Student: What are we starting from?

Tutor: A nanobody and its target, a DUF6362 domain-containing protein from Paracoccaceae, both numbered sequentially along the chain. Every structure and change in binding here is a prediction, not a measurement.

Target: MADWTPSIVEARLAEAAWVLKRLPEPRLSGYFSTWPEFAYSFADKVEQEPKLMRVLPSPKAISRMEETLTWTVGLDPVDGKIIWLRAYGTRWKEICWTVGLQRSAANQHWLFGLSVIALRLNNRRFNRNLSKQKVIKLAGAA

Starting nanobody: QVQLVESGGGLVQPGRSLRLSCAASGYTVENYITAWYRQAPGKQRELVASIYIHGDTSYADSVKGRFTISRDNGKNTVYLQMNSLKPEDTAVYYCNVNNRDYWGQGTQVTVSS

A model of the two together, with the target as the first chain:
């Protein structure tokens, strides 16, 4: 059984964002119709690559991106927003302005969200009363 | 801090080969997408080749079959093997990771007789 870690989850989300930026516009709108409302603001960013900066992604990369798009469904909206902003390459200073958090708090939300995804992908249950720090530690111990 | 250093460019005759290197520090190349871009004088920068986290690749139609992107995780380096070079391949070549603001200086490739 594969062991998902927050780092591997982050890498797959970053890959998914890279793929999204290089897909034709009609394909993008189909994906975003099922996303949580907080993800809609990122659709405009993923279509900004010029044609010369786009090469059709590999079929395997597209399939991995399609799976990855479901991972933030059901997360705390702030966590999901930070995760996708980071995956898209947004600098931390801009992320902090966007979500109204200081860097340390934004980083904790980010790591916690990634940790929740990793635990879900490993089919691991965890006590919902655990602190964010304990959840992060649990996900990294895998 | 993240650094990318391109090397391996030069002046070559058509039909010859070059191998470009993108040496990375400050991050692990196997955890990110690396892509090669090129920009000819007076032209817009274009994406040439990409290598994904799982090692699958994609190429611009203009270089497919002639160029190969690869990765050596032990050296933390990504390569672009360029075979059957044409004058149209003349450009400054850049590597970039995950479309982030980490661009190298580029390496000049000139293909002329």

Student: How does it sit?

Tutor: The binder's Ile33, Leu47, Ser50, Tyr52 and Asn99 gather around the target's helical Trp18. Its framework lies against the target's Leu52 to Val55, while Asp56 in CDR2 forms a salt bridge with the target's Arg64. Each trial alters the best binder so far, called the parent.

Student: Is there any binding benefit from Tyr52Phe, in CDR2?

Tutor: None, it's a large predicted liability. Tyr52 rests against the target's Glu15, Trp18, Pro57 and Ala61, and the variant has no reliable pose. Only a hydroxyl is removed, and the contacts don't explain why that costs so much.

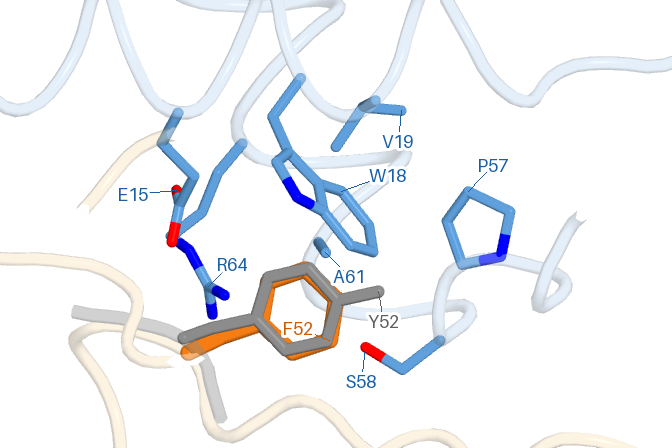
Tyr52Phe near the target's Glu15, Trp18 and Pro57, with the old side chain gray, the new one orange and target residues blue. Dashes in these pictures mark polar contacts in a single prediction; the description keeps to bonds found in a majority of the models.

Student: Would the nanobody bind better or worse after Tyr52Leu?

Tutor: Much worse, the prediction says, again without a trustworthy pose. Leucine is hydrophobic but shorter and branched, so it may fail to span the surface from the target's Trp18 to Pro57 as a flat ring does.

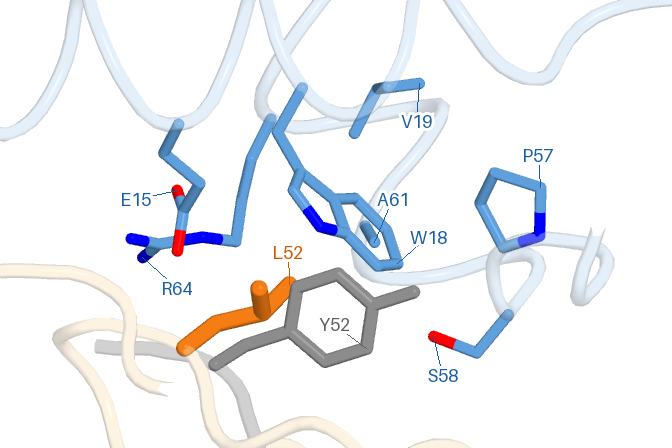
Tyr52Leu beside the target's Trp18, Pro57 and Ala61.

Student: Could Ile53Phe, next door, boost affinity?

Tutor: No, it is predicted to reduce binding sharply. Ile53 lies against the target's Ala11 and Glu15, and its backbone hydrogen-bonds to that glutamate. The variant can't be placed with confidence; perhaps a bulky ring doesn't fit so close to the helix.

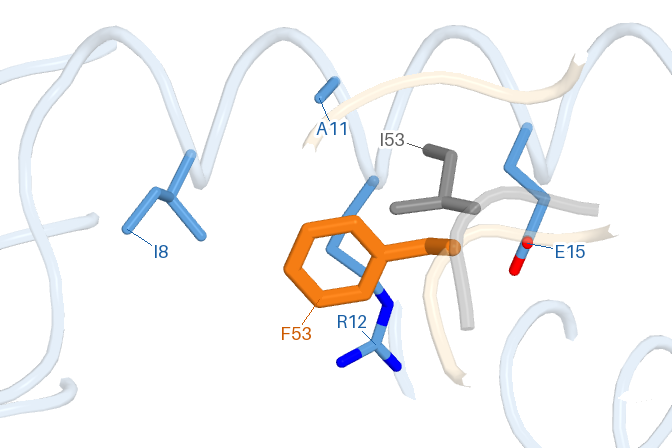
Ile53Phe with the target's Ala11, Arg12 and Glu15.

Student: Any benefit from Asp56Lys together with Asn98Ser in CDR3?

Tutor: None, the pair is a major predicted liability, and no dependable pose emerges. Asp56 hydrogen-bonds to the target's Ser58 and pairs with its Arg64, whereas Asn98 only grazes the target's Ala14 and Trp18. Lysine could repel that arginine, but this trial can't separate the two replacements.

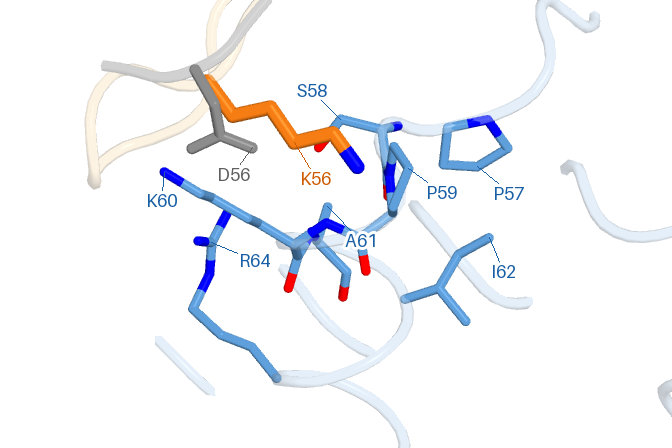
Asp56Lys, laid onto the parent's pose, near the target's Ser58, Lys60 and Arg64.

Student: Is binding better or worse with Ile33Val in CDR1 plus Tyr52Phe?

Tutor: Better, by prediction, and this becomes the parent. Val33 still touches the target's Glu15 and Trp18, and Phe52 keeps the tyrosine's partners. The binder's Asp56 gains a hydrogen bond to the backbone of target Ala61, and the binder's Ser58 now meets target Pro57.

Student: How does that square with Tyr52Phe alone?

Tutor: Valine makes the difference when phenylalanine is present. Both positions touch the same target residues, so trimming one may let the other settle. Valine alone is untested.

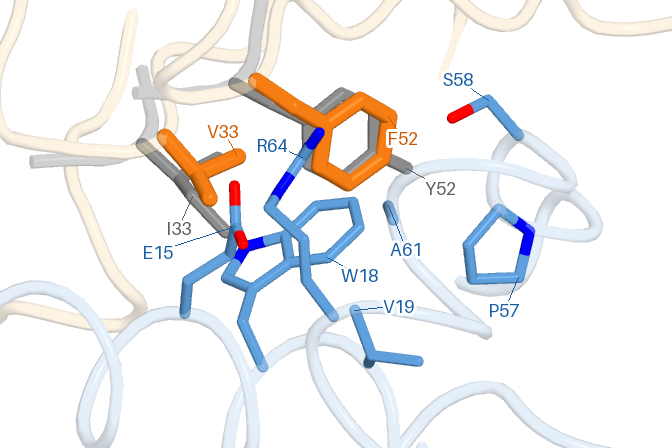
Tyr52Phe and Ile33Val around the target's Glu15, Trp18 and Pro57.

Student: Could Asn31Leu, in CDR1, strengthen binding?

Tutor: Yes, it is expected to, and it is carried forward. Asn31 hardly reaches the target's Ala11, while leucine packs against it, a natural match for alanine's methyl group. The backbone of binder Asn98 also gains a hydrogen bond to target Trp18, though the binder's Tyr37 and His54 lose theirs to the target's Arg22 and Arg64, respectively.

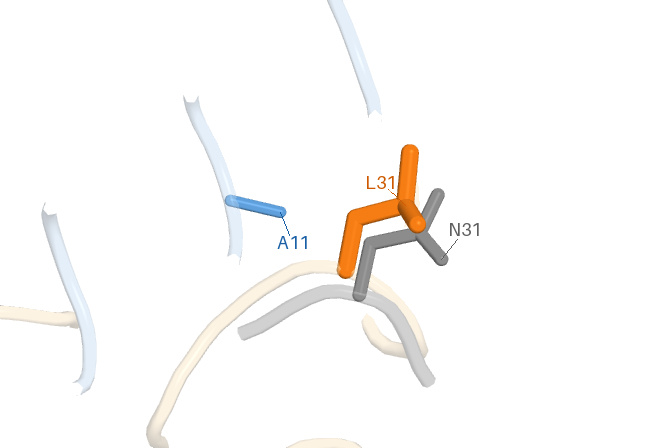
Asn31Leu next to the target's Ala11.

Student: Does Arg100Ser, in CDR3, offer any benefit?

Tutor: None, it's a severe predicted liability. Neither side chain holds a lasting contact with the target, so the interface offers no explanation. An effect on the loop's shape is only a guess.

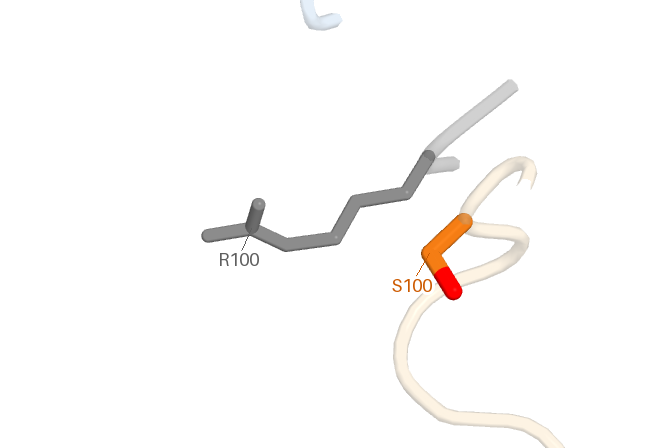
Arg100Ser, with no target residue close enough to be drawn.

Student: Would binding be better or worse after Asp56Asn?

Tutor: Far worse, as modelled, with no convincing pose. The parent's Asp56 touches the target's Lys60, hydrogen-bonds to its Ser58 and Ala61 backbone, and forms the salt bridge with its Arg64. Asparagine is nearly the same shape but neutral, which suggests the negative charge matters in this basic patch.

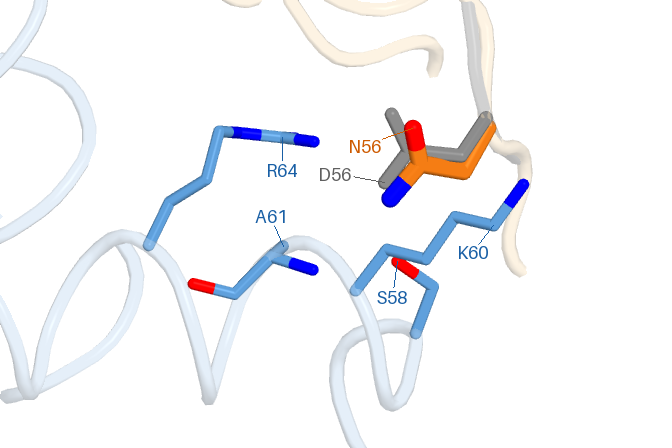
Asp56Asn, laid onto the parent's pose, among the target's Ser58, Lys60, Ala61 and Arg64.

Student: Could Asn99Glu, in CDR3, raise affinity?

Tutor: No, the computed affinity falls a great deal. Asn99 leans on the target's Trp18 and Lys21 and hydrogen-bonds to its Arg22. Glutamate makes salt bridges with Lys21 and Arg22, but gives up Trp18 and approaches the target's like-charged Glu49. Binder Tyr32 and His54 gain contacts, while Leu31 loses target Ala11, and Tyr37 and Arg45 lose target Met53. The new charge pairs apparently can't pay for the repulsion and lost packing.

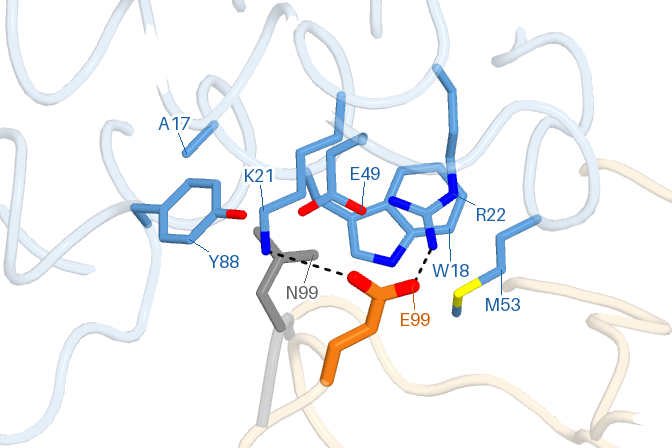
Asn99Glu with the target's Trp18, Lys21, Arg22 and Glu49.

Student: Is anything gained from His54Tyr, in CDR2?

Tutor: Yes, a predicted benefit, so it joins the parent. Both rings lie against the target's Arg64, and no new partner appears. Tyrosine's larger, electron-rich ring may simply be a better surface for a positively charged arginine.

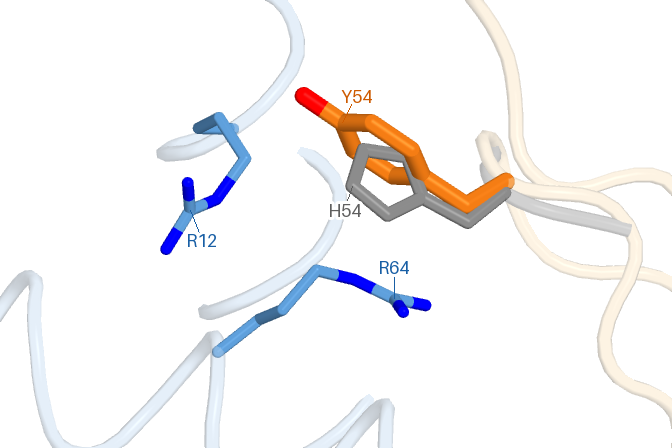
His54Tyr near the target's Arg12 and Arg64.

Student: Better or worse with Asp56Asn and Ser58Gly together?

Tutor: Much worse in the prediction, and the pose is uncertain. Asparagine removes the charge facing the target's Arg64, and glycine removes the side chain beside its Pro57. Asp56Asn already fares badly alone, so we can't judge glycine's share.

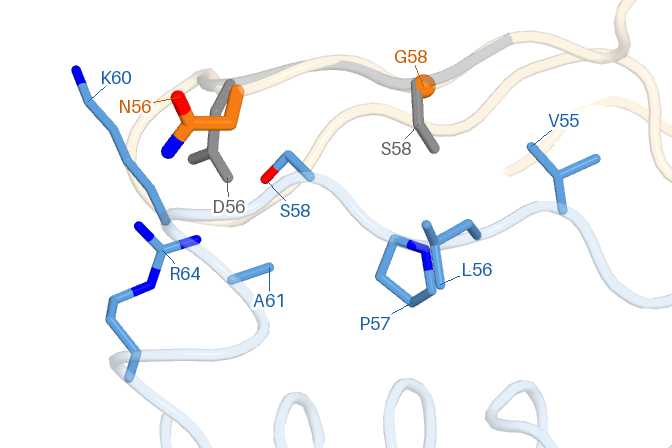
Asp56Asn and Ser58Gly, laid onto the parent's pose, by the target's Pro57, Ser58 and Arg64.

Student: Could Ser58Arg, in CDR2, tighten binding?

Tutor: No, it is expected to weaken binding greatly. Arginine keeps serine's contact with target Pro57, reaches target Ser58 and hydrogen-bonds to the backbone of target Leu56. But the binder's Tyr37, Arg45 and Glu46 lose their hold on the target's Met53 and Leu52, and binder Arg100 nears the like-charged target Arg86. The longer side chain may tilt the nanobody off its framework contacts.

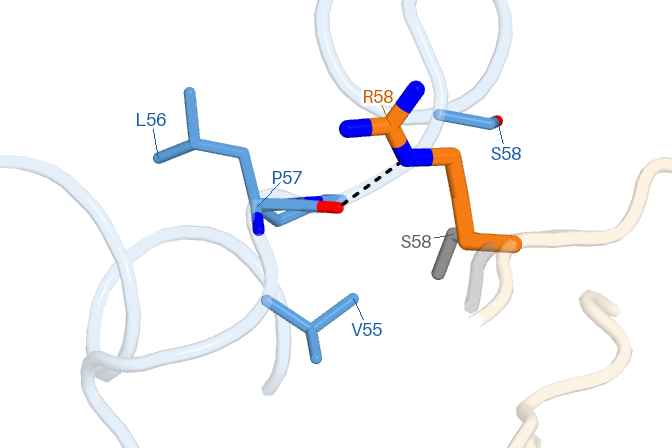
Ser58Arg along the target's Leu56, Pro57 and Ser58.

Student: Any benefit from Ala35Lys, in CDR1, combined with Asn99Val?

Tutor: None, they're a heavy predicted liability and leave no credible pose. Ala35 just brushes the target's Trp18, so lysine could crowd a charge against that ring. Valine can't make Asn99's side-chain hydrogen bond to the target's Arg22. Either or both could be responsible.

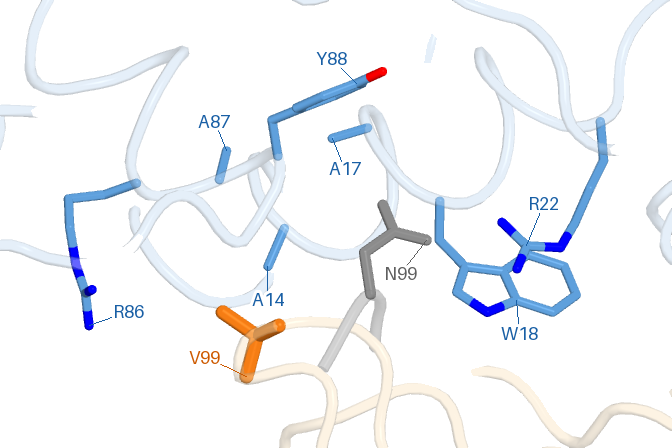
Asn99Val, laid onto the parent's pose, near the target's Trp18 and Arg22.

Student: Would it bind better or worse after Tyr102Arg, in CDR3?

Tutor: Neither, predicted binding is similar, and the parent stays. Tyr102 only skims the target's Arg91, and the new arginine finds no lasting partner. Binder Gln44 loses touch with target Leu52, seemingly at little cost.

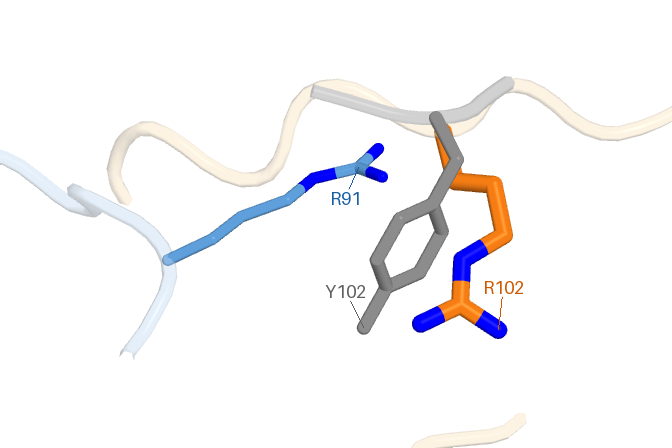
Tyr102Arg with the target's Arg91.

Student: Could Ser58Thr improve affinity?

Tutor: No, predicted affinity drops, though less than with arginine. Threonine keeps the contact with target Pro57 and adds target Ser58, but binder Asp56 loses its hydrogen bond to the target's Ala61 backbone, and binder Arg100 again nears target Arg86. Even an extra methyl may be enough to shift CDR2.

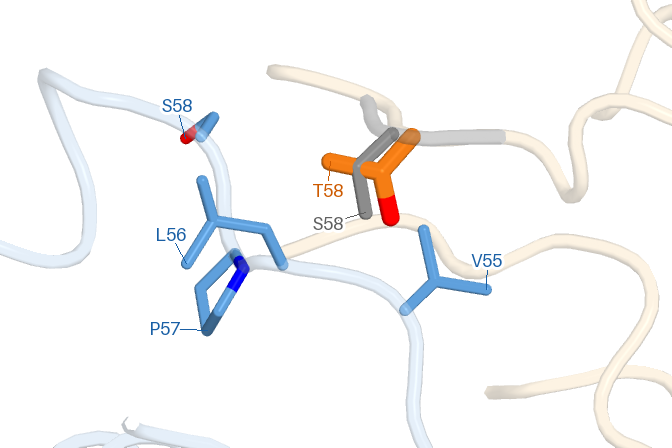
Ser58Thr beside the target's Pro57 and Ser58.

Student: Does Leu31Glu bring any binding benefit?

Tutor: None, it's a large predicted liability. Leucine's packing against target Ala11 gives way to glancing contact with the target's Ser7 and Ala11, neither of which can balance a charge. Binder Gln44 also loses target Leu52, and binder Arg100 approaches target Arg86. Together with the asparagine comparison, this suggests a preference for a hydrophobic side chain.

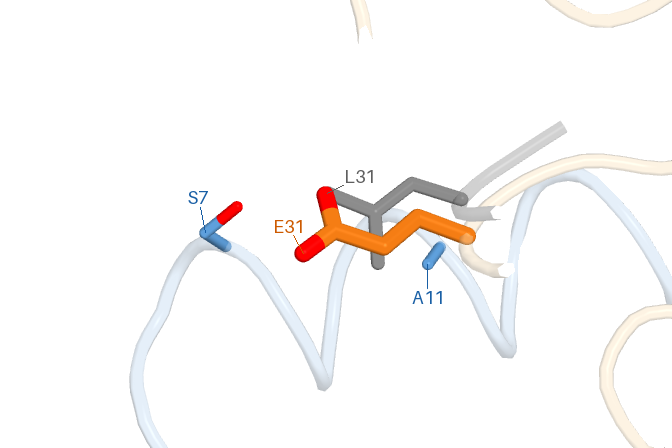
Leu31Glu near the target's Ser7 and Ala11.

Student: And is binding better or worse after Phe52Tyr with Tyr54Glu?

Tutor: Worse, according to the prediction. Glu54 still lies against the target's Arg64 and adds salt bridges to it and to Arg12. Tyr52 trades the target's Glu15 for its Ser58. Binder Leu31 loses target Ala11, although Tyr32 picks it up, and binder Asp56 meets target Lys60. Neither replacement can be blamed alone, but once more, extra salt bridges don't ensure improvement.

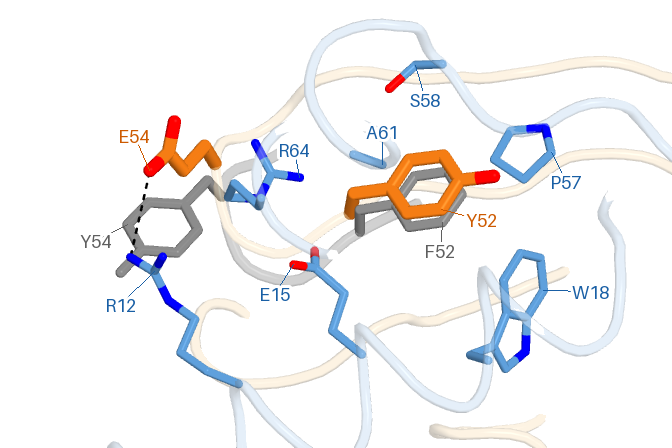
Phe52Tyr and Tyr54Glu among the target's Arg12, Glu15, Trp18 and Arg64.

Student: Which design comes out best overall?

Tutor: The parent carrying Asn31Leu, Ile33Val, Tyr52Phe and His54Tyr. It has a confidently modelled interface and is predicted to bind far better than the start.

Final nanobody: QVQLVESGGGLVQPGRSLRLSCAASGYTVELYVTAWYRQAPGKQRELVASIFIYGDTSYADSVKGRFTISRDNGKNTVYLQMNSLKPEDTAVYYCNVNNRDYWGQGTQVTVSS

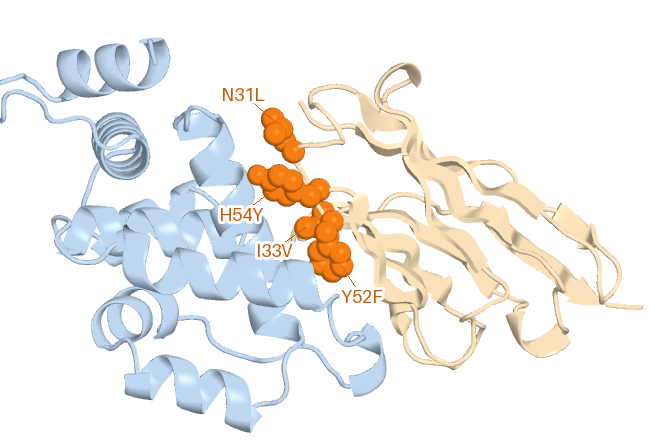
The final complex, with the target pale blue, the binder pale orange and side chains that differ from the start as orange spheres.

Student: So what does this target want from a binder?

Tutor: The predictions favor hydrophobic cover for its helix: the binder's Leu31 and Ile53 on target Ala11, and Val33 paired with Phe52 on target Glu15 and Trp18. At the target's Arg64 they favor an aromatic Tyr54 and a negatively charged Asp56. They also favor a small Ser58 by target Pro57, a neutral, polar Asn99 by target Trp18 and Arg22, and keeping the binder's Leu47 and nearby framework against the target's Leu52 and Met53.

They disfavor more bulk at binder positions 53 and 58, leucine at 52, phenylalanine at 52 alongside Ile33, glutamate at 31 or 99, and loss of the charge at 56. The binder's Arg100 seems worth keeping, for reasons unclear. Above all, they warn against adding a salt bridge or hydrogen bond at the expense of packing already in place.